The target was a bacterial dihydrofolate reductase: MIGLIVARSKNNVIGKNGNIPWKIKGEQKQFRELTTGNVVIMGRKSYEEIGHPLPNRMNIVVSTTTEYQGDNLVSVKSLEDALLLAKGRDVYISGGYGLFKEALQIVDKMYITEVDLNIEDGDTFFPEFDINDFEVLIGETLGEEVKYTRTFYVRKNELSRFWI

The starting binder was a nanobody, numbered sequentially along its chain: QVQLVESGGGLVQAGGSLRLSCAASESISRFYTVGWFRQAPGPEREFVATISIGDGLKYYRNSVKGRFTISRDNAKNTVYLQMNNMKPEDTAVYYCAAAPSGLSPYEGDYDYWGQGTQVTVSS

In silico complex, binder last:
């Protein structure tokens, strides 16, 4: 299974000055629960912003410039190589923009947190995708100071697209 | 073998309300999610709502969000669908379904099914 995990604002912002421009109590819980024991695939810039491999999961960093190696940490030069290395495992693509753009063509599932904020001067946005390629489950609106909604996308198979 | 039994279907006027119940023969805590699908004449079963049993998080089809509420009572091994502000488009046979492994809007990922209950919304 190839998954994608992201949080975005109402105006589609996923980053500002190399950081996530909101704080939500418990925001990381879904990410941790989905990815623990599985594979996380991220771009070099996203990995360097975290600064360390995430514990209790396989970290694959996609980079053409910098190599990484360590406990539960490896680098590859492309998303295709990352997916080949993780063959037979559940994988979660966690950013950034370039990796999301490539992944949108192949992901089976997306876990998108819709944050109820408009972010001024955001510099990184989630790529466009055809919502009609997916069935969508919409969670409750949660949160205290910052409201958010968990949304789950599952890609339609080819047979579903030829319904009579 | 796990059995799911729906109840609470019937005839309602547009704008009205119904509450569906799904009673399980075993503890619902053995499932990852329990939810509702519906089938109008013709196409396949359509996802309506599901509740993740472990954390109680609720998920809805967009067309019912804000009108329908899924809930559970673990002590009674029962999942409910409260349907408010009903529309003729909500007319269908409603099925309770359970999945042991993960969250999904796809009927093929649900291993346990009830026999269905008819809901009819008159215009």
């Amino acid at each position: 299974m190839i998954g994608l995990i992201v949080a975005r604002s109402k105006n589609n912002v996923i980053g500002k000055n190399g950081n996530i421009p909101w704080k939500i109590k418990g925001e990381q819980k879904q990410f941790r629960e989905l990815t623990t024991g599985n594979v996380v695939i991220m771009g070099r810039k996203s990995y360097e912003e975290i600064g360390h491999p995430l514990p209790n999961r396989m970290n694959i960093v996609v980079s053409t410039t910098t190599e990484y190696q360590g406990d539960n940490l490896v680098s590859v030069k492309s998303l295709e190589d990352a997916l080949l290395l993780a063959k037979g495992r559940d994988v979660y693509i966690s950013g950034g923009y370039g990796l999301f753009k490539e992944a949108l063509q192949i992901v089976d599932k997306m876990y998108i947190t819709e944050v109820d904020l408009n972010i001024e001067d955001g510099d990184t946005f989630f790529p466009e995708f055809d919502i009609n390629d997916f069935e969508v489950l919409i969670g409750e609106t949660l949160g205290e100071e910052v409201k958010y909604t968990r949304t789950f996308y599952v890609r339609k198979n080819e047979l579903s697209r030829f319904w009579i | 073998q796990v059995q799911l039994v729906e109840s609470g279907g019937g005839l309602v006027q547009a704008g009205g309300s119904l509450r569906l119940s799904c009673a399980a023969s075993e503890s619902i805590s053995r499932f990852y999610t329990v939810g509702w699908f519906r089938q109008a004449p013709g196409p396949e079963r359509e996802f309506v709502a599901t509740i993740s049993i472990g954390d109680g998080l609720k998920y809805y089809r967009n067309s019912v969000k804000g009108r329908f509420t899924i809930s559970r009572d673990n002590a009674k091994n029962t999942v409910y669908l409260q349907m408010n502000n009903m529309k003729p488009e909500d007319t269908a046979v409603y099925y309770c379904a359970a999945a042991p492994s993960g969250l999904s809007p796809y009927e093929g990922d649900y291993d346990y099914w009830g026999q269905g209950t008819q809901v009819t919304v008159s215009s």

Every structure and outcome here came from computational prediction, and none from an assay.

When aspartate was introduced in place of the binder's Leu103, in CDR3, the predicted verdict for binding was a large impairment. Leucine had rested against the target's Phe152, and the candidate could not be placed reliably on the target. A charged carboxylate was probably a poor partner for that aromatic ring. The starting design remained the running best.

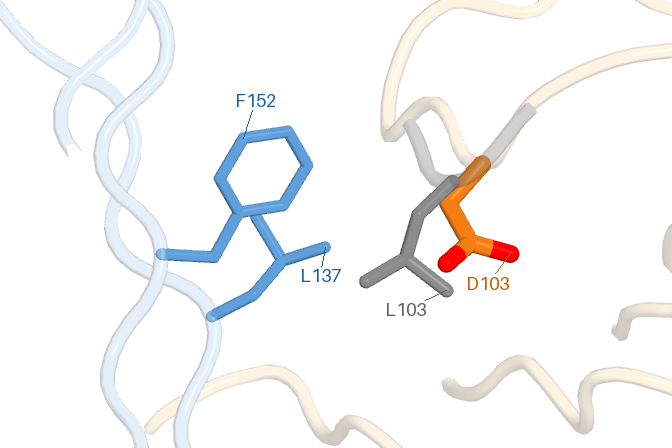
Aspartate in place of Leu103 near the target's Leu137 and Phe152, with the old side chain gray, the new one orange and target residues blue. Dashes in these pictures mark polar contacts in a single prediction; the discussion ignores those that don't recur across predictions.

With tyrosine in place of Pro105, also in CDR3, the candidate's predicted affinity was far lower than that of the running best. Proline had nestled against the target's Glu135, Leu137 and Val154, whereas tyrosine yielded no trustworthy complex. The larger ring may not have fitted, or the loop may have needed proline's rigidity.

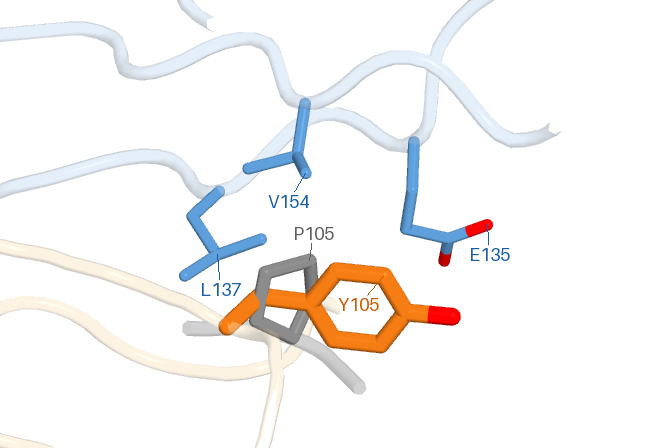
Tyrosine in place of Pro105, with the target's Glu135, Leu137 and Val154.

Carrying arginine in place of both Leu57 and Tyr59 in CDR2, the next candidate was modelled as a far worse binder than the running best. Leu57 had only grazed the target's Leu142, but Tyr59 had lain against Leu137 and Gly139. No dependable arrangement emerged. Losing the aromatic contact seemed the likelier cause, although the two mutations were not separated.

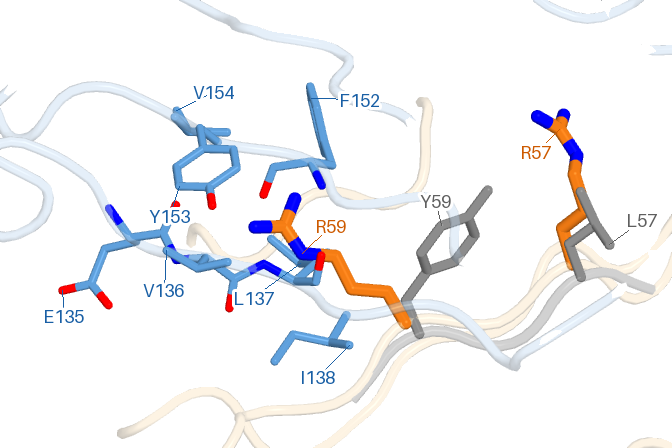
Arginines in place of Leu57 and Tyr59, overlaid on the earlier pose, with target residues including Leu137, Ile138 and Phe152.

The predicted effect of tryptophan in place of Leu57, together with serine in place of Lys58, was weaker binding. Lys58 had leaned on the target's Glu140 and shared a backbone hydrogen bond with it. Serine could in principle keep that bond but offered less surface and no positive charge, while tryptophan added bulk at the rim. The candidate's position was uncertain, and either mutation could have been responsible.

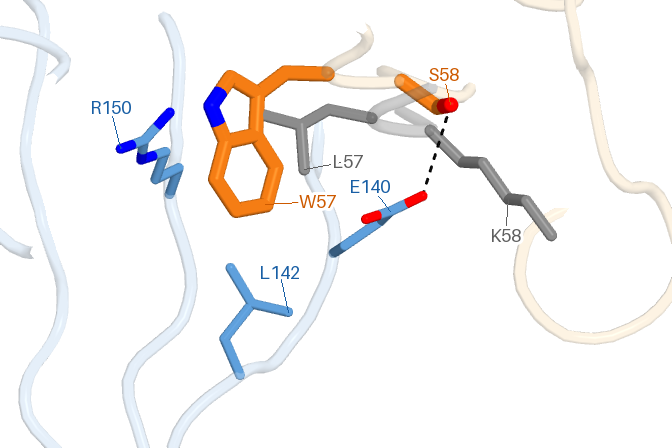
Tryptophan in place of Leu57 and serine in place of Lys58, with the target's Glu140, Leu142 and Arg150.

Incorporating serine in place of Tyr59 greatly reduced predicted affinity. The ring that had covered the target's Leu137 and Gly139 was gone, and no convincing complex formed. Because serine retained a hydroxyl, this single mutation suggested that tyrosine's broad aromatic surface was what mattered.

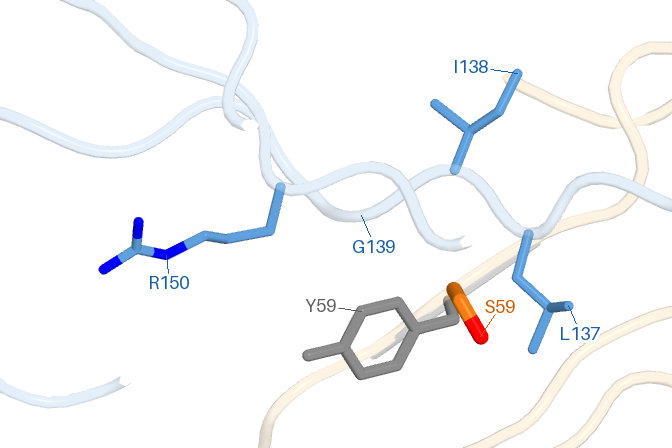
Serine in place of Tyr59, overlaid on the earlier pose, with the target's Leu137, Ile138, Gly139 and Arg150.

When CDR2 received tyrosine in place of Thr50, serine in place of Lys58 and arginine in place of Tyr59, the computed verdict was a severe impairment. Thr50 had just brushed the target's Leu137, so a ring there risked crowding, and the side chains meeting Glu140, Leu137 and Gly139 were replaced at the same time. The binding geometry was left unresolved, and no one mutation could be blamed.

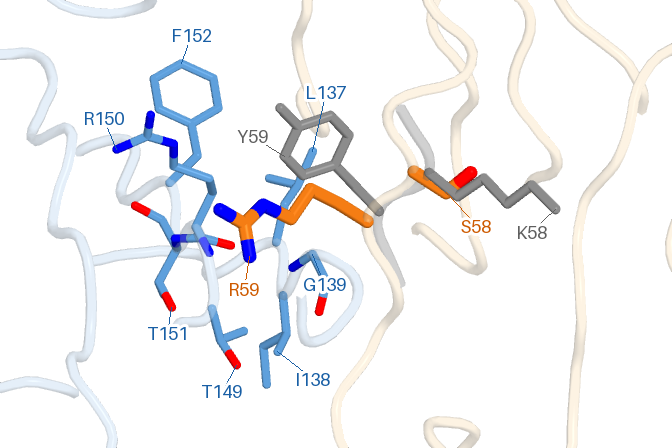
Serine in place of Lys58 and arginine in place of Tyr59, overlaid on the earlier pose, with target residues including Leu137, Gly139 and Arg150.

With phenylalanine in place of Tyr106 in CDR3, predicted affinity was higher than that of the running best. Tyrosine had contacted only the target's Val154, while phenylalanine also reached Glu135 and Lys156. Without its hydroxyl, the ring perhaps settled more closely against valine and the hydrocarbon portions of the two charged side chains. This candidate became the running best, and Phe106 was carried forward.

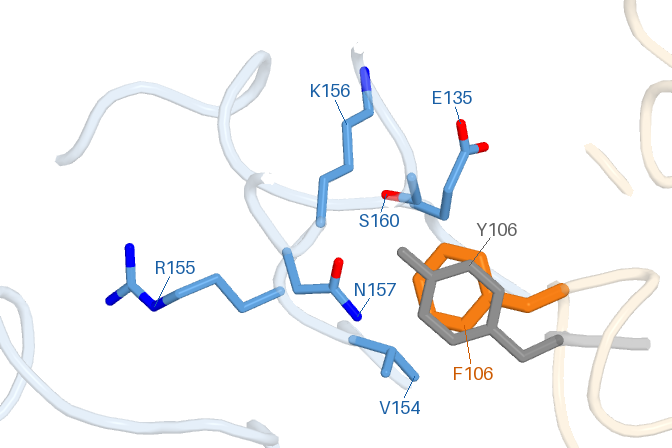
Phenylalanine in place of Tyr106, with target residues including Glu135, Val154 and Lys156.

A candidate with histidine in place of Lys58, asparagine in place of Tyr59 and tryptophan in place of Pro105 was predicted to bind far worse than the running best. These positions had met the target along a stretch from Glu135 to Glu140 and at Val154, and no credible placement survived. The result echoed the earlier single mutations that shrank position 59 or enlarged position 105, but said little about histidine.

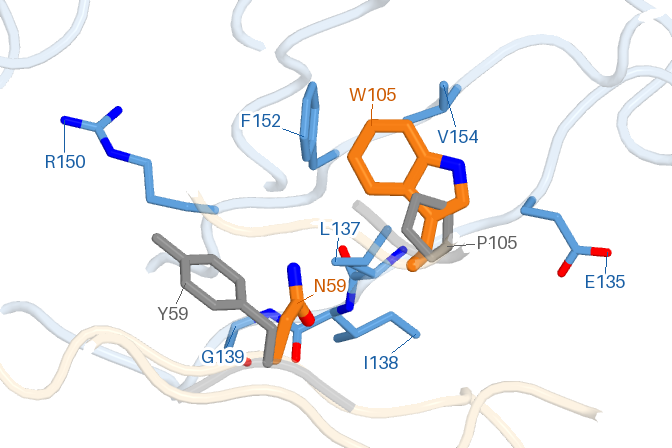
Asparagine in place of Tyr59 and tryptophan in place of Pro105, overlaid on the earlier pose, with target residues including Glu135, Leu137, Gly139 and Val154.

The modelled effect of arginine in place of Gly102, proline in place of Glu107 and serine in place of Gly108 was stronger binding. None of these CDR3 positions touched the target consistently before or after, and the binder's Lys65 lost a hydrogen bond to the backbone of the target's Gly139, so contacts did not explain the gain. Removing two glycines and adding a proline may have stiffened the loop. All three mutations entered the running best.

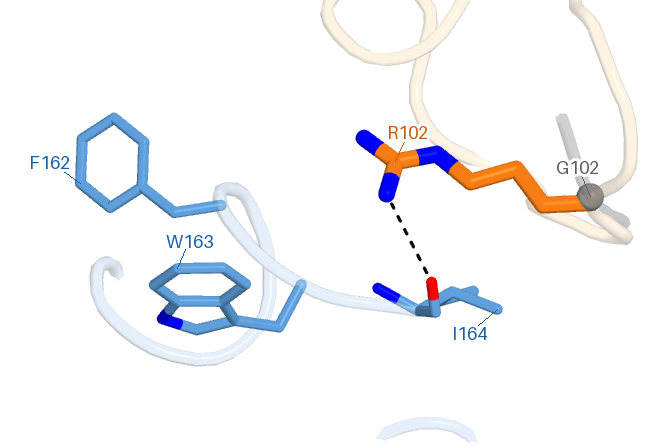
Arginine in place of Gly102, with the target's Phe162, Trp163 and Ile164.

Incorporating serine in place of Lys58, alanine in place of Leu103 and leucine in place of Asp109 sharply reduced expected affinity, and the candidate was dropped. In the running best, Lys58 met the target's Glu140, Leu103 bridged Leu137 and Phe152, and Asp109 made no lasting contact. The complex could no longer be modelled with confidence. Alanine was plausibly too short for that hydrophobic patch, though its effect was not isolated.

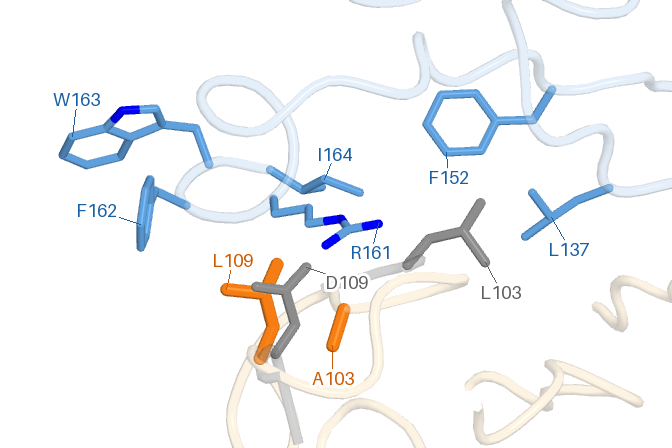
Alanine in place of Leu103 and leucine in place of Asp109, overlaid on the earlier pose, with target residues including Leu137, Phe152 and Arg161.

When valine was introduced in place of Pro105, aspartate in place of Phe106 and arginine in place of Ser108, the predicted verdict was a large impairment. Pro105 and Phe106 had together covered the target's Glu135 and Val154, with proline also touching Leu137, while Ser108 had no regular partner. No reliable fit was found. Trading a ring for a negative charge near Glu135 was one possible cause among the three changes.

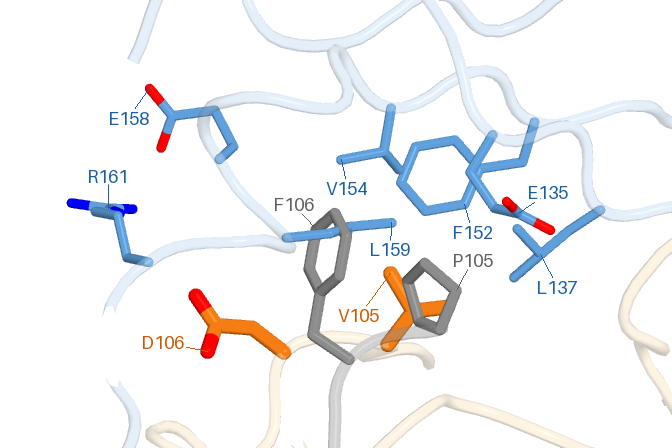
Valine in place of Pro105 and aspartate in place of Phe106, with target residues including Glu135, Leu137 and Val154.

With asparagine in place of Leu57, computed affinity was about the same as that of the running best. Neither side chain engaged the target steadily, which suggested that this CDR2 position tolerated a small polar residue. The binder's Lys65 regained its hydrogen bond to the target's Gly139 without evident benefit, and leucine was retained.

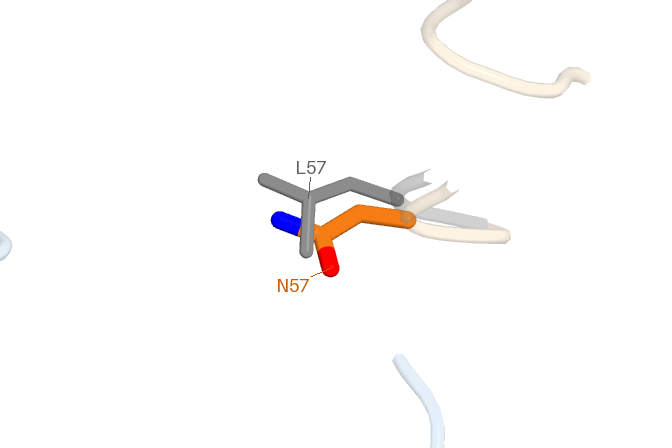
Asparagine in place of Leu57, with no target residue close enough to be drawn.

The candidate with glutamate in place of Asp109 was, by prediction, a worse binder than the running best. Neither acid held a stable contact with the target, but the nanobody shifted, bringing its Asp55 near the target's similarly charged Glu33. The extra methylene may have acted indirectly through the shape of CDR3. Aspartate stayed.

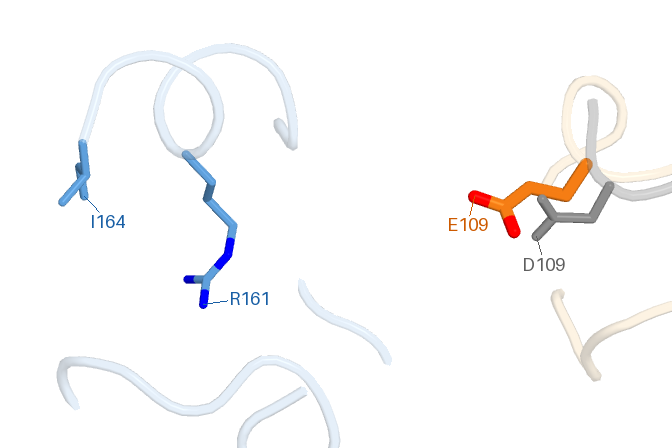
Glutamate in place of Asp109, with the target's Arg161 and Ile164.

The predicted effect of lysine in place of Tyr59, lysine in place of Arg102 and phenylalanine in place of Leu103 was weaker binding. Tyr59 had by then spanned the target's Leu137, Ile138 and Gly139, whereas lysine met Leu137 and Phe152. Phe103 kept Phe152 but gave up Leu137, and the binder's Phe106 lost touch with the target's Glu135. Position 102 still had no consistent partner. The combination appeared to fit the surface less closely and was not kept.

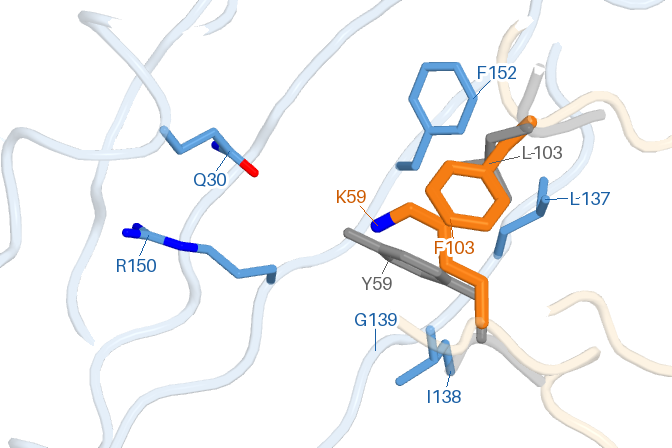
Lysine in place of Tyr59 and phenylalanine in place of Leu103, with target residues including Leu137, Ile138, Gly139 and Phe152.

Incorporating leucine in place of Thr33 in CDR1 and isoleucine in place of Ser52 in CDR2 boosted predicted affinity. Neither position contacted the target steadily in either form, so the larger hydrophobic side chains may have braced the binder's own loops. The binder's Lys65 recovered its hydrogen bond to the target's Gly139, while its Arg102 came near the target's like-charged Lys109. These changes did not clearly explain the gain. Both mutations were kept.

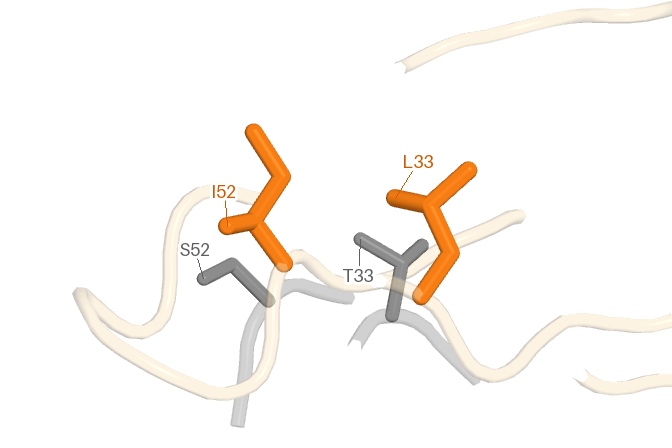
Leucine in place of Thr33 and isoleucine in place of Ser52, with no target residue close enough to be drawn.

That candidate was the overall best, combining Leu33, Ile52, Arg102, Phe106, Pro107 and Ser108. It had a confidently modelled interface and was predicted to bind far better than the starting design: QVQLVESGGGLVQAGGSLRLSCAASESISRFYLVGWFRQAPGPEREFVATIIIGDGLKYYRNSVKGRFTISRDNAKNTVYLQMNNMKPEDTAVYYCAAAPSRLSPFPSDYDYWGQGTQVTVSS

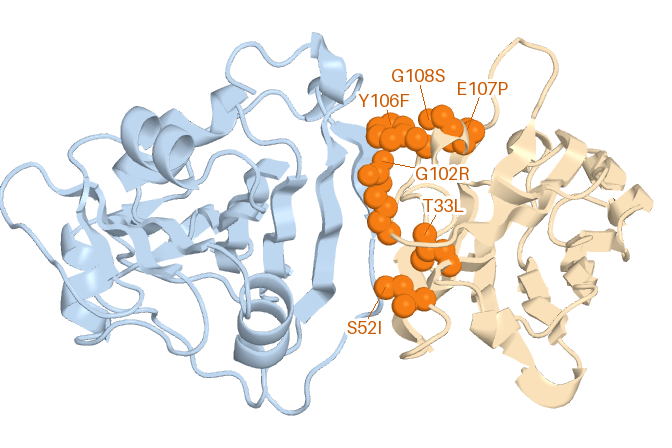
The final complex, with the target pale blue, the binder pale orange and the side chains that differ from the start as orange spheres.

The predictions favored a binder that covered the target's strand surface around Leu137, Phe152 and Val154 with closely fitting, largely nonpolar side chains. On the binder, that meant an aromatic tyrosine at 59 over Leu137 and Gly139, leucine at 103 against Leu137 and Phe152, compact proline at 105, and phenylalanine at 106 beside Glu135 and Val154. The binder's Lys58 met the target's Glu140, though it was never varied alone. The framework, left unmutated, completed the interface: Phe47 touched Leu137, Tyr60 made a backbone hydrogen bond with Ile138, Asn62 and Lys65 lay against Ile138, and Lys65 bonded to the backbone of Gly139.

The predictions disfavored a small polar residue at 59, a negative charge at 103, a bulky ring at 105 and even the modest lengthening of Asp109. Apart from removing the hydroxyl at 106, they favored leaving the contact residues intact and varying the loop positions around them.